# Mutations in a minibinder against glycine reductase component B subunit gamma

The target was glycine reductase complex component B subunit gamma, from the Terrabacteria group.

Target sequence: MNIVLIFDQGLAGAGGKSNPNVGLTAVKGGIGSALMMESHLDKIGAKVAATLYCGNEYFLNNQEEVVTKMTAMVKKVKPDFVVCGPCFNFPDYAKMAAMISAFILEKTDIKSCAMMSVENGETIADYKDKTPIVKMPKKGGTGLNDSFSDLCDLIKATVEASGDLESIKERVCY

Starting binder: NEDEIIVLDEEQAKETLKELEKLFENDPEKLMIAVAVFGKLKRSKKQFTKNDFLKQIKKDYGNDLYKAYKEAKKEVESR

All structures were predicted, and the rankings reflect computed interface quality rather than measured binding.

1. The binder mutations E21Y and E29K ranked far lower than the starting design, which remained the parent. E21, in helix 1, had rested on target M36 and hydrogen-bonded to N145, while E29, in helix 2, had lain against target F88 and K139. The mutant could not be placed reliably, so its contacts were unknown. Added bulk at 21 or a positive charge near target K139 may have contributed.

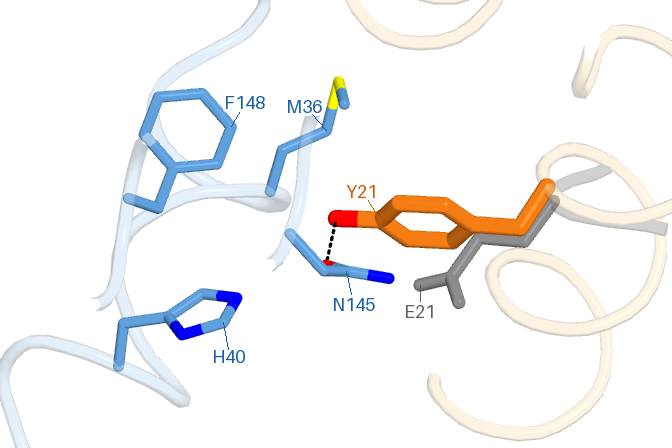
Binder mutation E21Y near target M36, H40, N145 and F148, with the old side chain gray, the new one orange and target residues blue. Each close-up shows one of several predicted models, with close polar atoms joined by dashes; a bond that most other predictions lack is treated as absent in the text.

2. With N26K and K40R, the design ranked higher and became the parent. Loop position 26 only grazed target G140–T142 with either side chain, but in helix 2 the longer arginine settled against target G13, which the lysine had just brushed. Binder M32 also gained contact with target L11, and binder D60 formed a backbone hydrogen bond with target K17, while Y61 lost its bond to the target G10 backbone. Neither mutation could be credited alone.

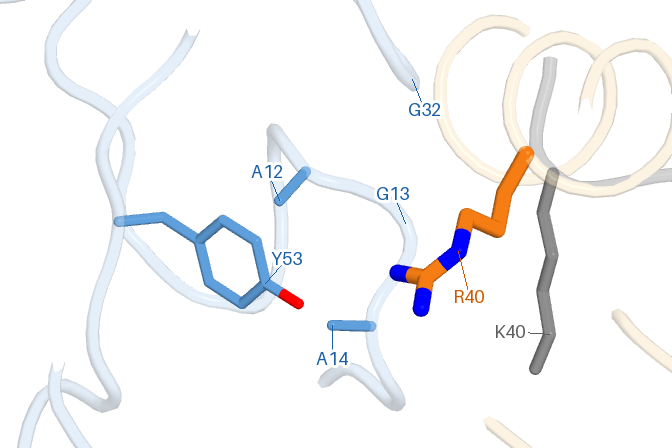
Binder mutation K40R near target A12, G13, A14, G32 and Y53.

3. M32E and G39A, both in helix 2, ranked far lower and were discarded. M32 had filled a largely hydrophobic site formed by target L11, S33, M36, F88, L144 and F148, whereas G39 had only skimmed target G32 and L35. No dependable complex was predicted. Burying a carboxylate in the methionine's place was the likelier cause, although the added methyl at 39 was not tested separately.

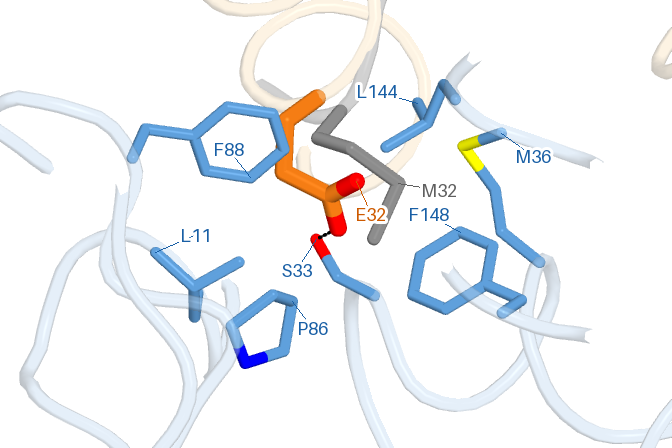
Binder mutation M32E among target L11, S33, M36, P86, F88, L144 and F148.

4. The conservative pair E25D and I33L ranked level with the parent and was not kept. Loop residue 25 stayed at the fringe of target G141 and T142, and leucine in helix 2 met target F90 as isoleucine had. Binder Y61 regained its hydrogen bond to target G10, while R40 lost contact with target G13.

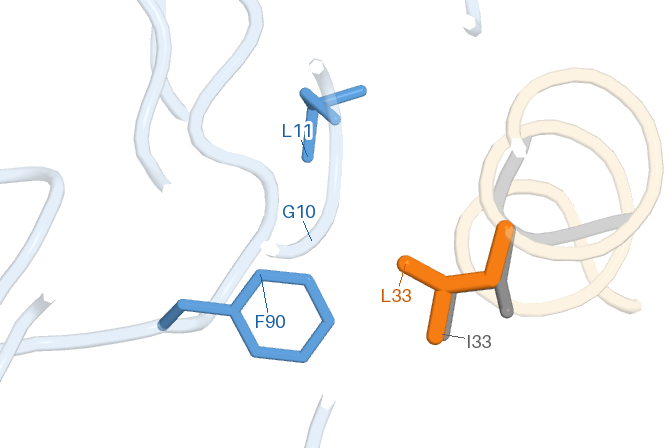
Binder mutation I33L beside target G10, L11 and F90.

5. R40K with Y61D left the ranking essentially unchanged, and the parent stood. Lysine gave up the arginine's close contact with target G13. In helix 3, Y61 had lain against target G16 and K17; aspartate lost the former but formed a salt bridge with the latter. The changes may have offset each other, or both may have mattered little.

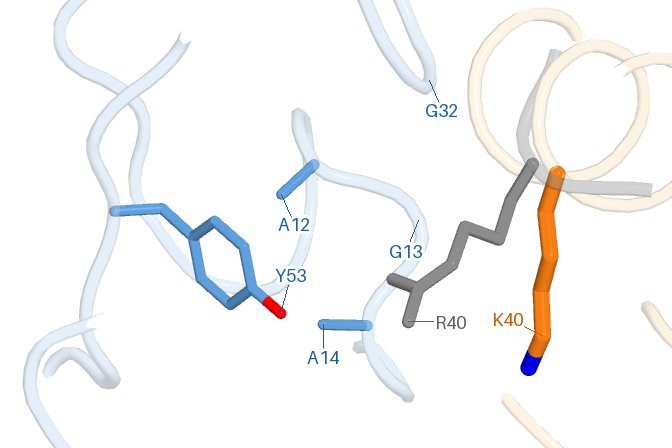
Binder mutation R40K near target A12, G13, A14, G32 and Y53.

6. Combining L17I with I33L gave a design that ranked higher and replaced the parent. Residue 17, in helix 1, shifted from target L35 to M36, and L33 reached target G10 as well as F90. Both mutations reshaped a nonpolar side chain without adding bulk. Because I33L had brought no gain alongside E25D, the improvement probably depended on L17I or on the combination.

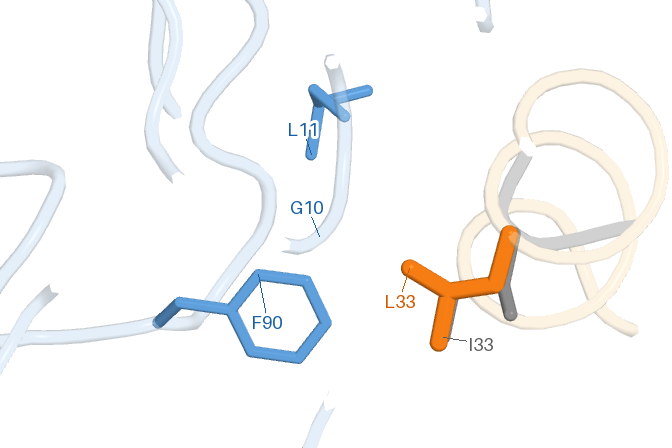
Binder mutation I33L next to target G10, L11 and F90.

7. The design carrying K26L and Y61V ranked lower and was dropped. In the parent, K26 had leaned on target T142 and Y61 on target G16. The shorter leucine and valine made only glancing contacts, with target G140–T142 and K17 respectively, and binder V35 lost contact with target S33. A looser fit at the edges of the interface was a plausible explanation.

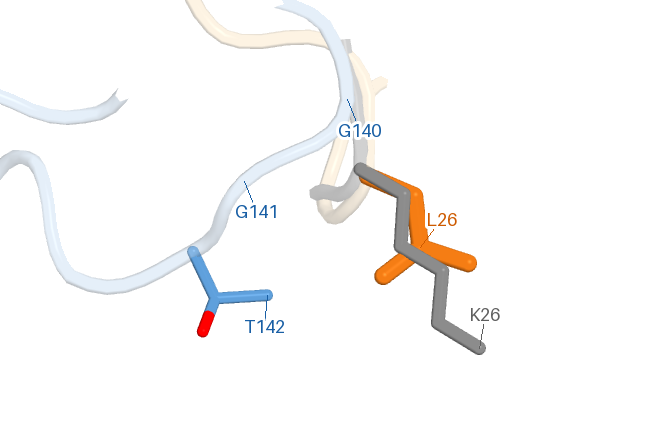
Binder mutation K26L near target G140, G141 and T142.

8. V35A and R43G also ranked lower, leaving the parent in place. Alanine kept the valine's contact with target M36 but not with S33. R43, further along helix 2, had lain against target I31 and hydrogen-bonded to the backbone of K28 and G30; glycine retained none of this and may also have loosened the helix. New contacts elsewhere, including binder R40 with target A14, did not compensate.

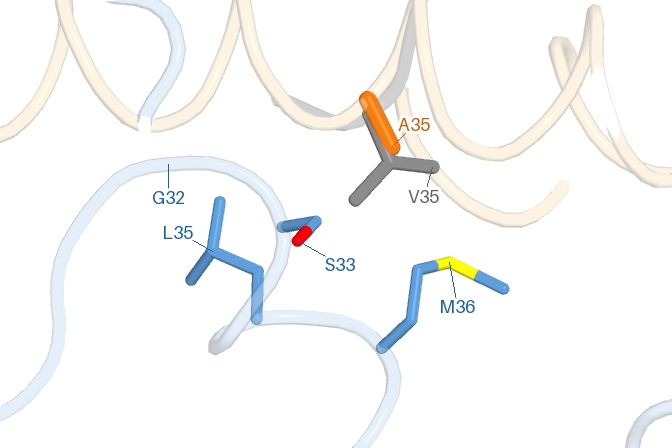
Binder mutation V35A beside target G32, S33, L35 and M36.

9. Introducing E21R and E29F produced a design that ranked far lower and was set aside. R21 preserved the contact with target M36 and the hydrogen bond to N145, and F29 exchanged target K139 for F90 while staying against F88. Nearby, binder M32, L33 and V35 lost contact with target L11, F90 and S33, respectively. The phenyl ring may have displaced helix 2, but the contacts did not clearly explain so large a drop.

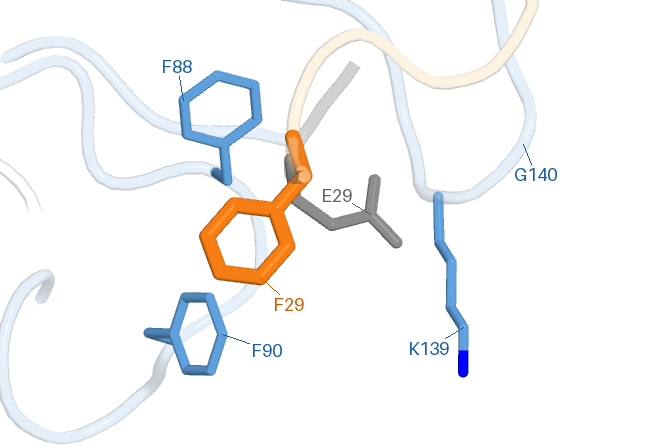
Binder mutation E29F near target F88, F90, K139 and G140.

10. A36L with Y61F ranked far lower than the parent, which was retained. The methyl of A36, in helix 2, had fitted against target L11, G32 and S33, and Y61 had touched target G16. The mutant's placement was too uncertain to interpret. Leucine was probably too large for this close approach to the target backbone, though loss of the tyrosine hydroxyl could not be excluded as a cause.

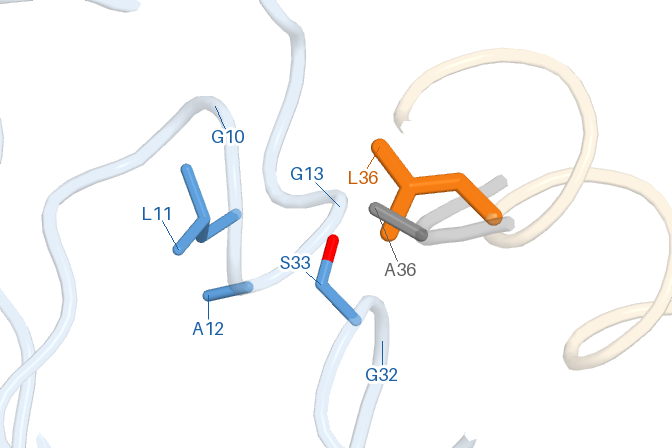
Binder mutation A36L near target G10, L11, A12, G13, G32 and S33.

11. E11K and Y61E ranked higher, and both were carried forward. Position 11, in helix 1, had no lasting target contact before or after, and E61 kept the tyrosine's contact with target G16. The gains were nearby: binder K59 and D60 formed backbone hydrogen bonds with target S18, and binder D64 formed a salt bridge with target K17, although R43 lost its bond to target K28. Glutamate may have let helix 3 settle against this lysine-bearing loop, but an indirect effect of K11 remained possible.

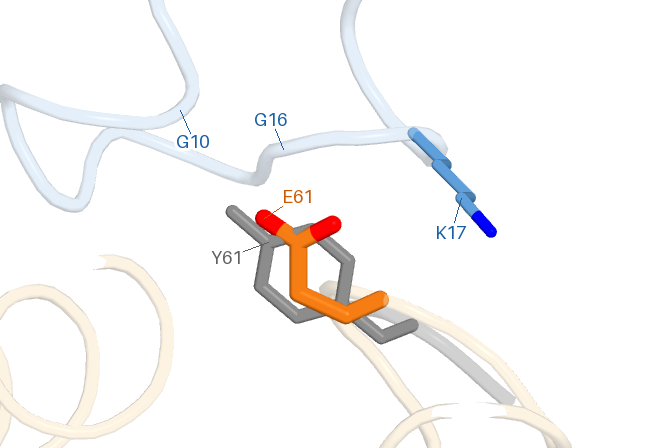
Binder mutation Y61E beside target G10, G16 and K17.

12. With K22L in helix 1 and Y66A in helix 4, the design ranked about the same and was not adopted. Neither position engaged the target with either side chain. The salt bridge between binder D64 and target K17 disappeared, suggesting that it was not essential.

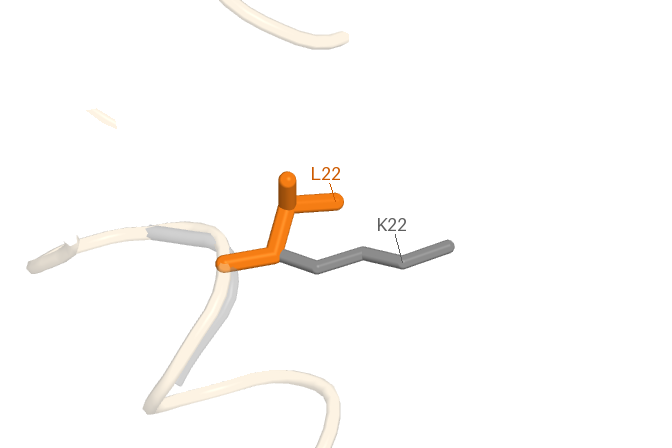
Binder mutation K22L, with no target residue close enough to be drawn.

13. The pair M32V and K59H ranked lower and was not retained. Valine still touched target L11 and F88 and made a backbone hydrogen bond to S33, but no longer reached M36, L144 or F148. H59, in helix 3, lost the hydrogen bond to target S18, and binder E21, P28 and A36 also shed contacts. An underfilled hydrophobic site was a likely contributor, in keeping with design 3.

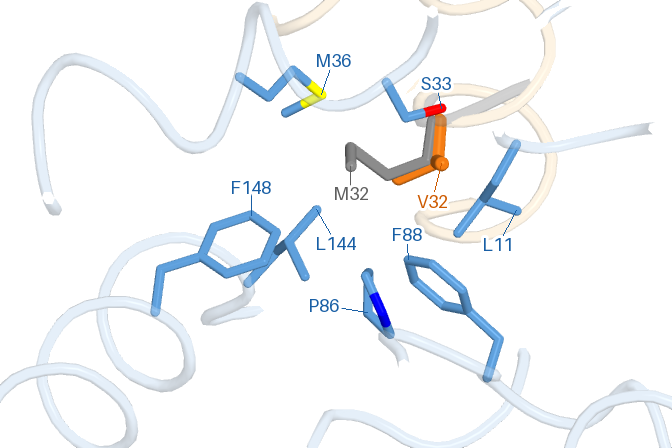
Binder mutation M32V among target L11, S33, M36, P86, F88, L144 and F148.

14. R43A and E61S ranked far lower, so the parent was unchanged. Alanine lost the arginine's contact with target I31, and serine withdrew from target G16, only brushing K17. Together with design 8, this suggested that position 43 needed a long side chain, although neither design isolated it.

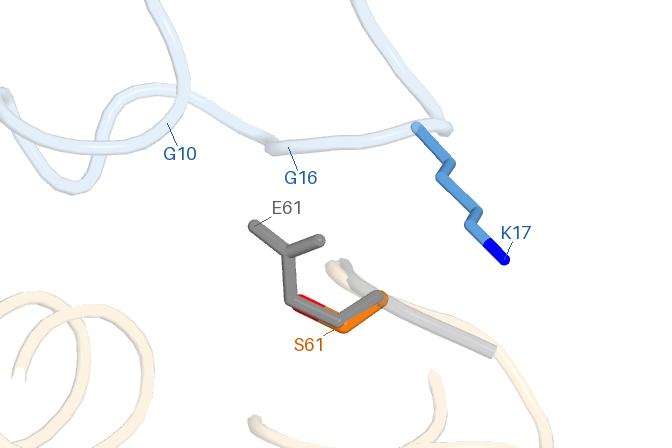
Binder mutation E61S near target G10, G16 and K17.

15. Mutating adjacent residues, V35H and A36Q, gave a design that ranked far lower and was discarded. H35 stayed against target M36 and made a backbone hydrogen bond to S33. Q36 touched target G10 and L11 but lost the alanine's contacts with G32 and S33. Binder E21 and P28 also parted from target M36 and L144, respectively, suggesting that the larger, polar side chains had unseated the binder.

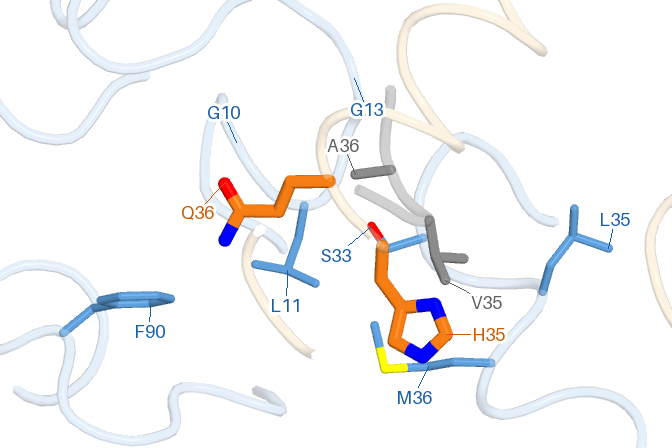
Binder mutations A36Q and V35H near target G10, L11, G13, S33, L35, M36 and F90.

16. A36H with D60Q likewise ranked far lower and was not kept. A36 had nestled against target L11, G32 and S33, while D60 had touched target G15 and formed backbone hydrogen bonds with K17 and S18. No credible binding arrangement emerged. Every enlargement of residue 36 had thus accompanied a large drop, pointing to crowding, though each came with a second mutation.

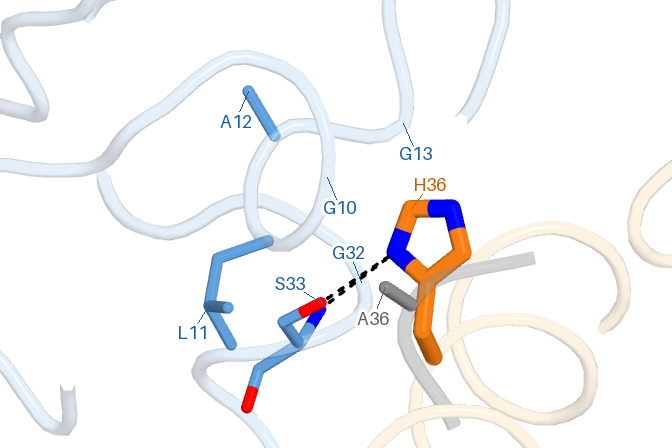
Binder mutation A36H near target G10, L11, A12, G13, G32 and S33.

Design 11 was the best overall. It carried E11K, L17I, N26K, I33L, K40R and Y61E, had a confidently predicted interface and ranked far higher than the starting design.

Final binder: NEDEIIVLDEKQAKETIKELEKLFEKDPEKLMLAVAVFGRLKRSKKQFTKNDFLKQIKKDEGNDLYKAYKEAKKEVESR

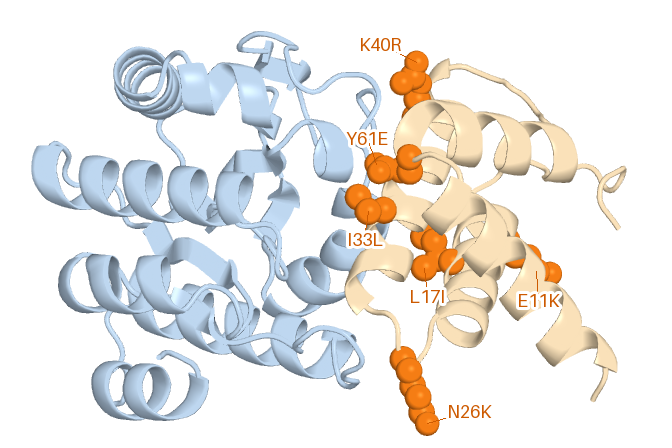
The final complex, with the target pale blue, the binder pale orange and side chains that differ from the start as orange spheres.

The predictions favored a binder whose helix 2 lay closely against the target, with a long nonpolar side chain, M32, filling the site lined by target L11, M36, F88, L144 and F148. A small residue, A36, suited the close approach to target G32 and S33. Around these, binder P28 covered target F88 and L144, L33 met target G10 and F90, and I17, L31, V35 and F38 covered target L35 and M36.

At the edges, the favored design placed arginines at 40 and 43 against target G13 and I31, and kept glutamates at 21 and 29. Binder K59, D60 and E61 met the target G15–S18 loop through close contact and backbone hydrogen bonds, with acidic residues tolerated near target K17. Because mutations came in pairs, these preferences remained inferences. The predictions argued against charging or shortening residue 32, enlarging 36, truncating 43, and replacing both glutamates at 21 and 29 with basic and aromatic residues.